The target is 2-oxo-tetronate isomerase, and the binder is a nanobody. The site is a patch of loops and a little helix, mixing hydrophobic and charged side chains.

Target sequence: MPNFAANLSMMFTELPFLDRFAAAREAGFDAVEFLFPYAVEARQIAMRLERHHLQLAVFNFPPGDWEHGERGIACDPRRGEEFRTNVQLALNYALALGAKQLHCMSGIVPPGMSLERARQSLIGNLQFAADACRPHGINVLIEPINRFDMPGYFLNHSQQAADVIADCQRSNIFLQYDIYHMQRMEGELSNTIRALLPLIRHIQIADTPGRHEPGTGEINYRHLFKLLDQVGYVGWVGCEYRPASDTVAGLGWREQLTTATGTTGA

Starting nanobody: QVQLQESGGGLVQPGGSLRLSCAASGFTIISYNMSWVRQAPGEGREWVSSISKGGGRTYYADSVKGRFTIARDNVKNTLYLLMDSLKSDDTAVYYCARFREFTSLDSWGQGTQVTVSS

Computed backbone of the complex, before any changes:
């Protein structure tokens, strides 16, 4: 059975952020993830992780000005100084929170900038981030994201991400494989997971259409969860979806899609 | 355009009751997690209560449990806070708010003043 982590930026949002940790534990999660902790003191988050015995699977470097459409800054060569400052801030949080993985969002390609310049900027910034993280045993992850949710995003395909990782020539850069994004961009989920398994250190799930719970859409998650167990994936599987209704009421899929008989867990 | 308008505040004696209303326009409240938040003079904002999208579950801060009730009327697109057994510590401006998925609350009303005389 896969090791599920609750994405607290999208799940349990009926509650204030700091109260979502207890809710995830009460719902039977042993791990959490979230996007950006920087508006909250690290100590407050650390207290909740410790109190509720939760592991932290991943969070992101600062993404730039999210409210005004920025989705990471790593592919923008004009923002290298800001990126380096962001790496230090993220490291301070990661050390305080016990995180072993940080996701670097590639960003939206600046208007008029060539894809090769954006790629070179991303590689250079990933190399810097990886070198800063390595002494602390922290991996840097990159994630291909579908172009429909993030128009203009640099990194959209799994092979593109694999090629960037190889060109960085660092031992602590890996792939975050989001099944939802890859279904929307390229499909071939089973074959790609098998082929890229040596690079994958985090997997995320949602269904499509709608980005709701596994089992609400077209992705065969019963097959994919069986596949993850068969290939020996032992990392976290981040539940990054919009609950169709109440978060807790929508959690039945964990039992329904992971049992050999399809038992509802009654 | 998203708008939230609170009303129903006023001056009450300790042990009294009030019903706050929040009229929403520009979105359908059943599709969002909705909250009441309050701010006393010179204090930070304090979360009071939430109701899940779809109207399924309600949540309360420990300071108001058993005294306050959050509700919504989907036909009128209106959120309510029924406040009973009011205390002087409940004196604040009360705001209704909408949660966003990736950040804190993204939209606020103008607020309504609740004053509980000592």
């Amino acid at each position: 059975m896969p090791n599920f982590a609750a994405n607290l930026s999208m799940m349990f949002t009926e509650l204030p952020f700091l109260d979502r940790f207890a809710a995830a534990r009460e719902a039977g999660f042993d791990a959490v993830e979230f996007l950006f902790p920087y508006a909250v003191e690290a100590r407050q988050i650390a207290m909740r992780l410790e109190r509720h015995h939760l592991q932290l699977a991943v969070f992101n470097f600062p993404p730039g000005d999210w409210e005004h459409g920025e989705r990471g800054i790593a592919c923008d060569p004009r923002r290298g100084e800001e990126f380096r400052t962001n790496v230090q801030l993220a490291l301070n949080y990661a050390l305080a929170l016990g995180a072993k993985q940080l996701h670097c969002m590639s960003g939206i390609v600046p208007p008029g900038m060539s894809l090769e310049r954006a790629r070179q900027s991303l590689i250079g910034n990933l190399q810097f981030a990886a070198d800063a993280c390595r002494p602390h045993g922290i991996n840097v992850l990159i994630e291909p994201i579908n172009r429909f949710d993030m128009p203009g995003y640099f990194l959209n395909h799994s092979q593109q991400a694999a090629d960037v990782i190889a060109d960085c020539q660092r031992s602590n850069i890996f792939l975050q494989y989001d099944i939802y994004h890859m279904q929307r961009m390229e499909g071939e989920l089973s074959n790609t997971i098998r082929a890229l398994l040596p690079l994958i250190r985090h997997i995320q799930i949602a269904d499509t259409p709608g980005r709701h719970e596994p089992g609400t859409g077209e992705i065969n998650y019963r097959h994919l969860f069986k596949l993850l167990d068969q290939v020996g994936y032992v990392g976290w599987v981040g539940c990054e979806y919009r609950p169709a209704s109440d978060t807790v009421a929508g959690l039945g899929w964990r039992e329904q899609l992971t049992t050999a008989t399809g038992t509802t867990g009654a | 355009q998203v708008q939230l308008q609170e009303s129903g505040g006023g001056l009450v004696q300790p042990g009294g009751s009030l019903r706050l209303s929040c009229a929403a326009s520009g979105f359908t409240i059943i599709s969002y997690n909705m909250s009441w938040v309050r701010q006393a003079p010179g204090e930070g904002r304090e979360w009071v209560s939430s109701i899940s999208k779809g109207g399924g579950r309600t949540y309360y801060a420990d300071s108001v449990k058993g005294r306050f009730t959050i509700a919504r009327d989907n036909v009128k697109n209106t959120l309510y806070l029924l406040m009973d057994s009011l205390k002087s510590d409940d004196t604040a401006v009360y705001y209704c708010a909408r949660f966003r998925e990736f950040t804190s609350l993204d939209s606020w009303g103008q607020g309504t003043q609740v004053t509980v005389s000592s």

Numbering runs sequentially along each chain, without an antibody scheme. The site includes the target's nonpolar L15, P16 and W66 and its charged R20, E67, R242 and D246. All structures and shifts in binding here are computed, and none has been checked by experiment.

Each step changes the parent, the best design so far. The starting nanobody has no reliable pose on the target, so its contacts are unknown.

## Step 1: Y59P

Problem: Y59P replaces a tyrosine in the binder's CDR2 loop with proline. Is this variant predicted to bind worse than the parent?

Solution: Yes, it is worse, and the change is dropped. The pose remains uncertain, so no contact explains the loss.

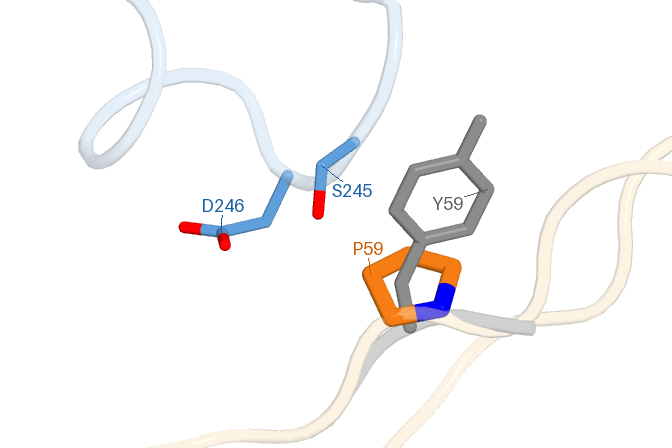
Y59P near target S245 and D246, with the old binder laid onto the new pose, the old side chain gray, the new orange and target residues blue. Only one of the repeated predictions is pictured each time, with dashes for its possible hydrogen bonds; the text goes by what most predictions agree on, which may be fewer bonds.

## Step 2: R57K

Problem: R57K trades arginine for lysine in CDR2. Does it improve predicted recognition of the target?

Solution: No, recognition worsens, still without a dependable pose. Both residues are positive, so arginine's shape or hydrogen bonding may matter.

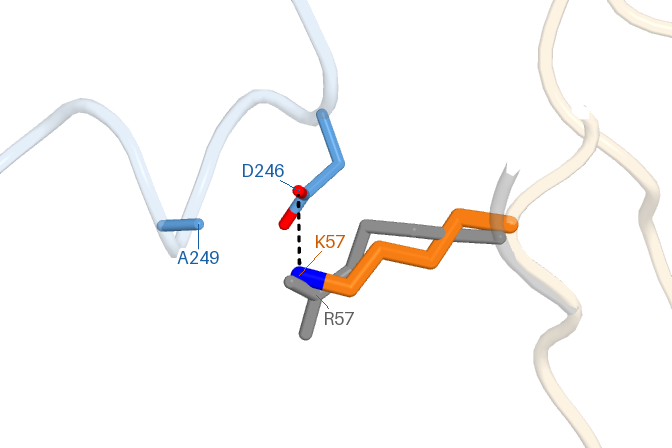
R57K near target D246 and A249, with the old binder overlaid on the new pose.

## Step 3: Y59A

Problem: Y59A trims the CDR2 tyrosine to a methyl group. True or false: the binder is expected to bind less well than the parent.

Solution: True. No contacts can be assigned, but losses with both proline and alanine suggest the tyrosine side chain is useful.

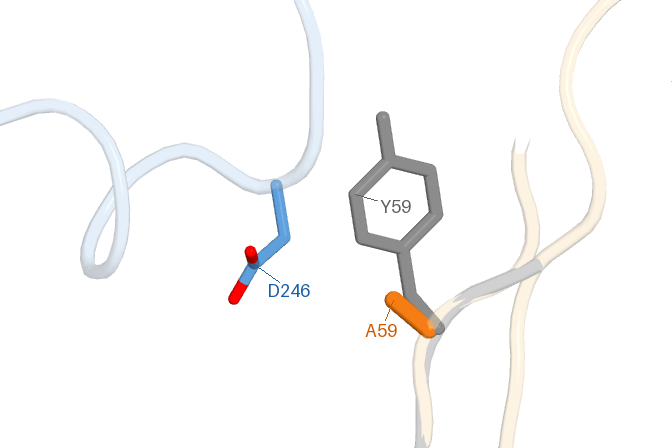
Y59A beside target D246, with the old binder overlaid on the new pose.

## Step 4: F102Y

Problem: F102Y adds a hydroxyl to an aromatic ring in CDR3. Is modelled binding worse than the parent's?

Solution: Yes, it is worse. A hydroxyl can be costly to bury, though without a trustworthy pose that is a guess.

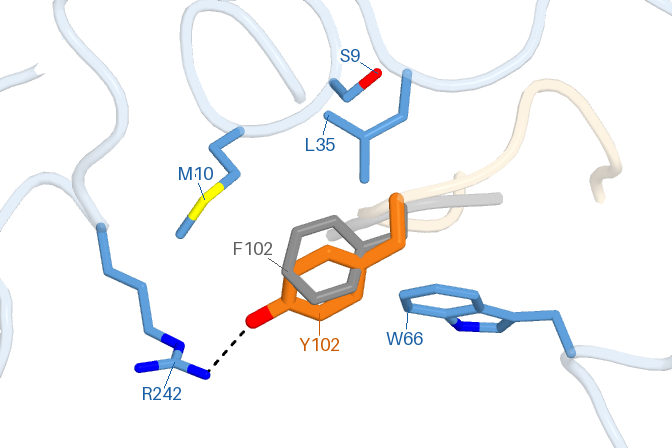
F102Y among target S9, M10, L35, W66 and R242.

## Step 5: E101H

Problem: E101H swaps a negative CDR3 glutamate for a mostly neutral histidine. Does computed recognition improve?

Solution: No, it worsens. The missing charge could be responsible, but the interface is unresolved.

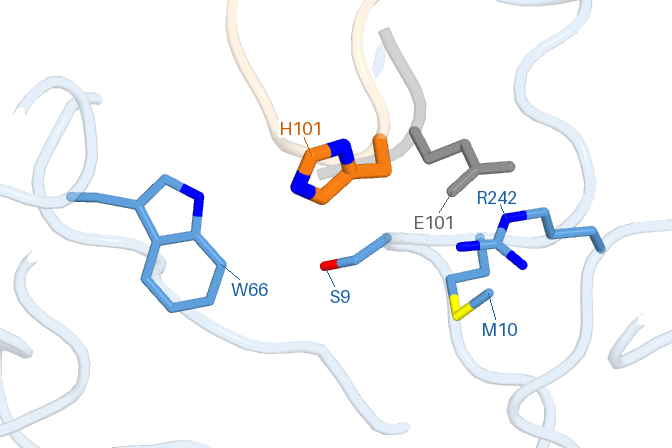
E101H with target S9, M10, W66 and R242.

## Step 6: S52W

Problem: S52W puts a bulky tryptophan in place of a CDR2 serine. True or false: predicted binding falls below the parent's.

Solution: True, it falls. The added surface yields no settled pose, and the cause is unclear.

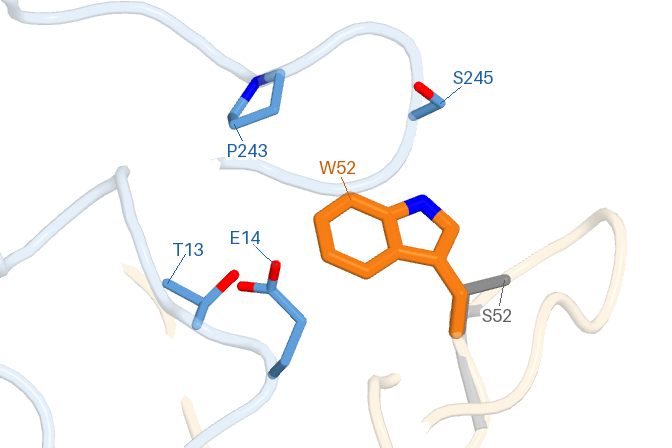
S52W near target T13, E14, P243 and S245, with the old binder overlaid on the new pose.

## Step 7: S50Y

Problem: S50Y replaces the serine at the start of CDR2 with tyrosine. Is the variant expected to bind worse?

Solution: Yes. Its placement stays uncertain, though a large ring may crowd this position.

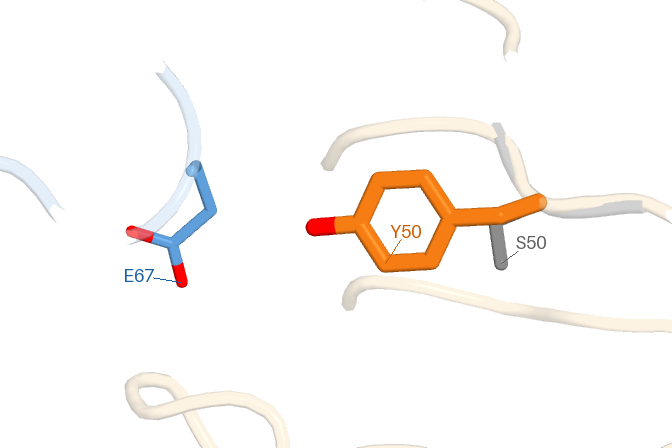
S50Y and target E67, with the old binder overlaid on the new pose.

## Step 8: E101Q

Problem: E101Q turns the CDR3 glutamate into a neutral amide. Does this confer better predicted recognition?

Solution: No, recognition declines. There is no firm pose, but glutamine's similar size points toward the lost charge.

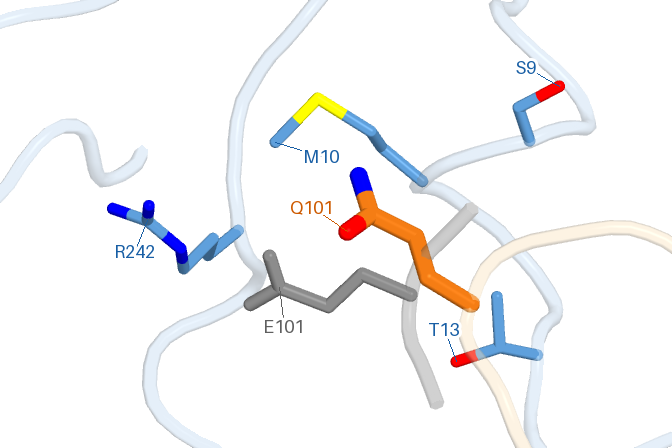
E101Q with target S9, M10, T13 and R242.

## Step 9: E101R

Problem: E101R reverses the charge at the same position. True or false: the modelled binder no longer binds as well as the parent.

Solution: True. Contacts remain unknown, but histidine, glutamine and arginine all lose ground, suggesting a preference for an acid here.

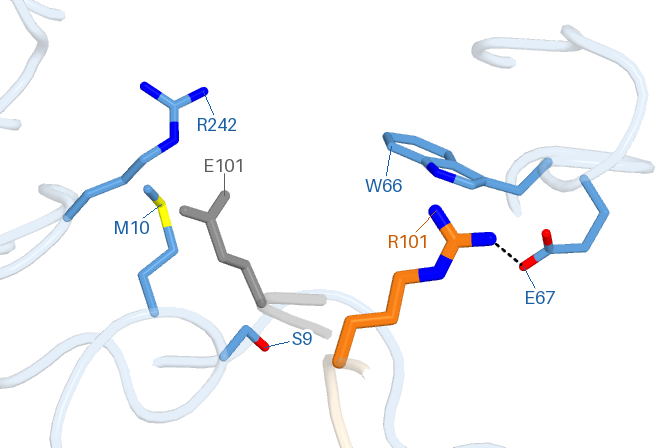
E101R with target S9, M10, W66, E67 and R242.

## Step 10: S50R

Problem: S50R exchanges a small CDR2 serine for a long, positive arginine. Is predicted binding worse than the parent's?

Solution: Yes, it is worse, with the pose still undetermined. As with tyrosine, size may be the trouble.

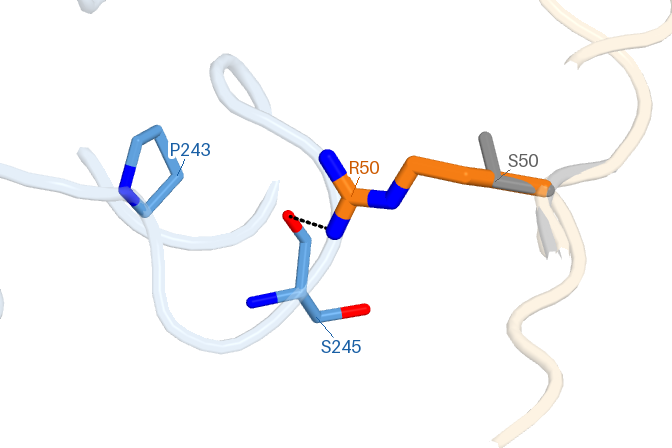
S50R near target P243 and S245, with the old binder overlaid on the new pose.

## Step 11: S52N

Problem: S52N replaces a CDR2 serine with the somewhat larger, still polar asparagine. Does modelled recognition improve?

Solution: No, it worsens, and the starting design remains the parent. No reliable pose is available to show why.

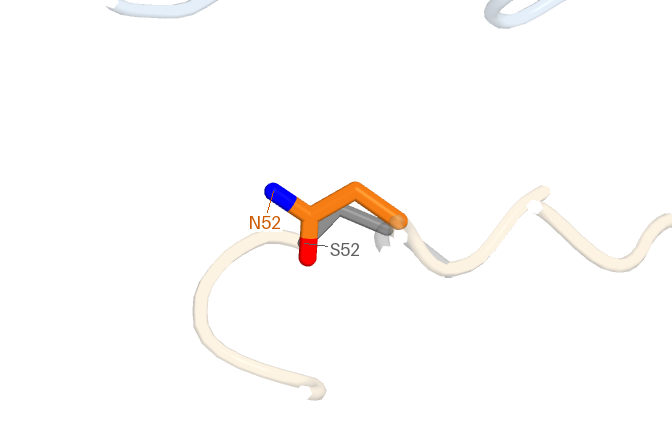
S52N, with the old binder overlaid on the new pose and no target residue near enough to draw.

## Step 12: D106E

Problem: D106E lengthens an acidic CDR3 side chain by one methylene. True or false: the binder is predicted to bind less well than the parent.

Solution: False; predicted binding is far better, and this variant becomes the parent. The nanobody now has a credible pose, yet its E106 makes no consistent contact with the target. Extra reach or an altered loop shape might help, but the contacts do not explain the gain.

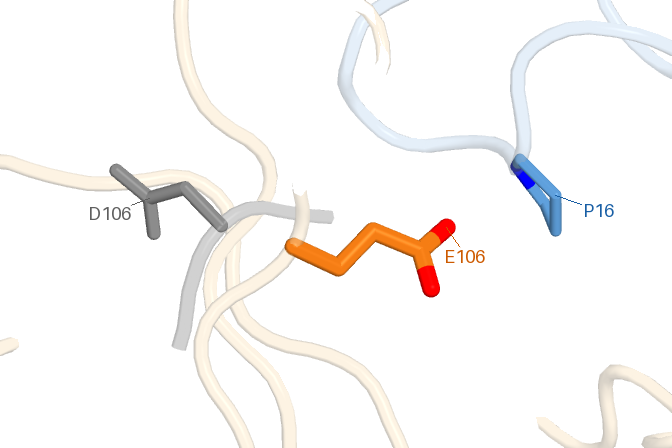
D106E near target P16, with the old binder overlaid on the new pose.

## Step 13: R100S

Problem: In the parent, now carrying D106E, CDR3's R100 forms a salt bridge with target E67. Is the R100S variant expected to bind worse?

Solution: Yes, so arginine stays. Serine loses the bridge and only grazes target R20. Binder F102 also loses its backbone hydrogen bond with target S9, and binder L105 no longer rests against target E67. The bridge probably helps hold the rest of CDR3 in place.

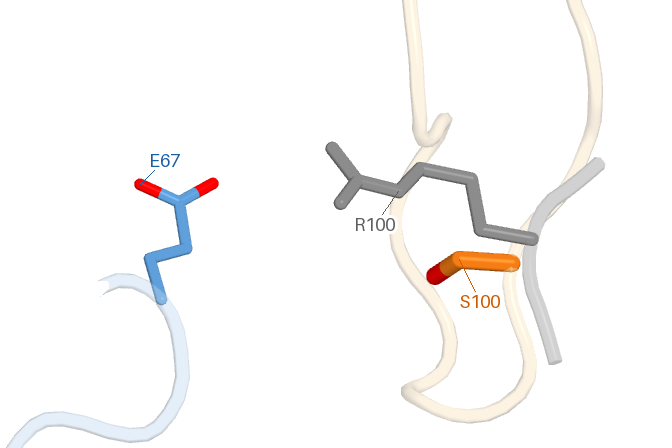
R100S with target E67.

## Step 14: S50T

Problem: In CDR2, S50 hydrogen bonds to the backbone of target E14. S50T keeps the hydroxyl and adds a methyl group. Does predicted recognition improve?

Solution: No, it worsens, and serine stays. Threonine keeps the bond and presses against E14, but binder N33 loses its packing with target T13, as does binder F99 with target L15 and P16. Together with the tyrosine and arginine results, this suggests little room for anything larger than serine.

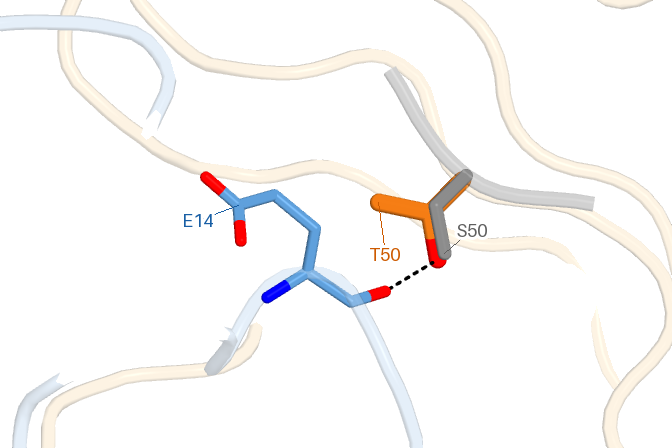
S50T with target E14.

## Step 15: F99L

Problem: CDR3's F99 lies against target E14, L15 and P16, and F99L substitutes a smaller hydrophobic side chain. True or false: computed binding no longer matches up to the parent's.

Solution: False; it is predicted to be far better, and the change is kept. Leucine still touches L15 and P16 but gives up E14. Binder N33 trades packing against target T13 and E14 for a hydrogen bond to the T13 backbone, and the backbone of binder R100 gains one to target R20.

Meanwhile, binder S52 loses contact with target D246, and binder K53 comes near the similarly positive target R242. Leucine may let the surfaces settle into a hydrogen-bonded fit that outweighs those costs.

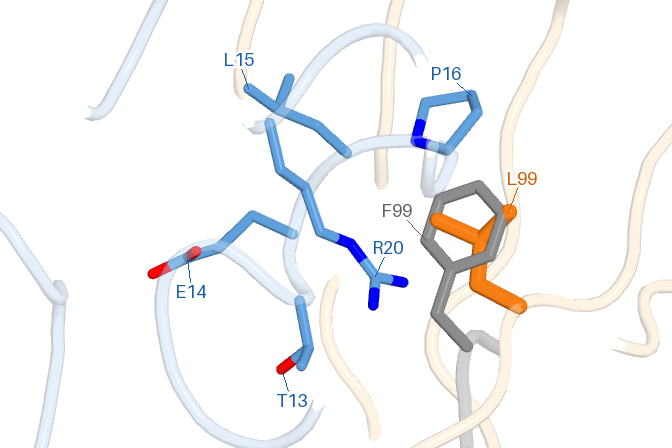
F99L with target T13, E14, L15, P16 and R20.

## What the target asks of a binder

The best design is D106E/F99L, with a confidently modelled interface and far better predicted binding than the start.

Final sequence: QVQLQESGGGLVQPGGSLRLSCAASGFTIISYNMSWVRQAPGEGREWVSSISKGGGRTYYADSVKGRFTIARDNVKNTLYLLMDSLKSDDTAVYYCARLREFTSLESWGQGTQVTVSS

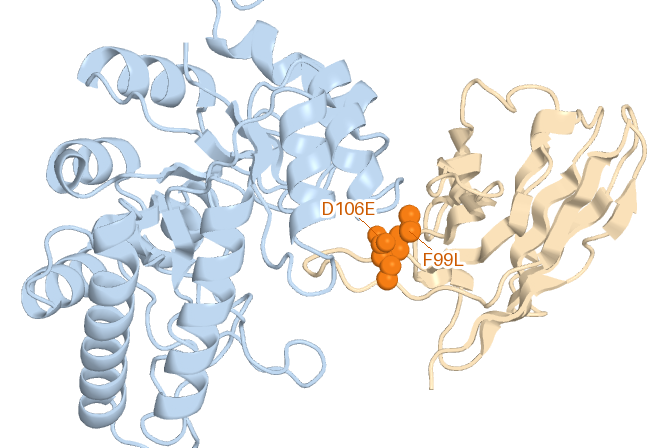
The final complex, with the target pale blue, the binder pale orange and the D106E/F99L side chains as orange spheres.

The predictions favor an interface carried mainly by CDR3, with hydrophobic side chains covering the target's nonpolar patches. Binder L99 and framework W47 meet target L15 and P16. Binder F102 nestles against target M10, L35 and W66, while binder T103 and L105 touch target W66 and A39, respectively.

They also favor complementary charges: binder R100 with target E67, binder E101 with target R242, and binder R57 with target D246. In the final model, binder E106 forms a salt bridge with target R20, touches P16 and hydrogen bonds to the F17 backbone. These contacts are not steady when D106E first appears, but they may explain the preference for the longer acid.

Small polar residues suit the target's exposed backbone, where binder N33, S50 and S104 bond to target T13, E14 and F36, respectively. Binder Y59 supplies a ring against target E14 and D246, plus a hydrogen bond to D246.

The predictions argue against enlarging binder S50 or S52, removing the charge of R100 or E101, or giving up the Y59 ring. Even the conservative R57K and F102Y fare worse. Most of those losses come from designs without a reliable pose, so their structural explanations remain tentative.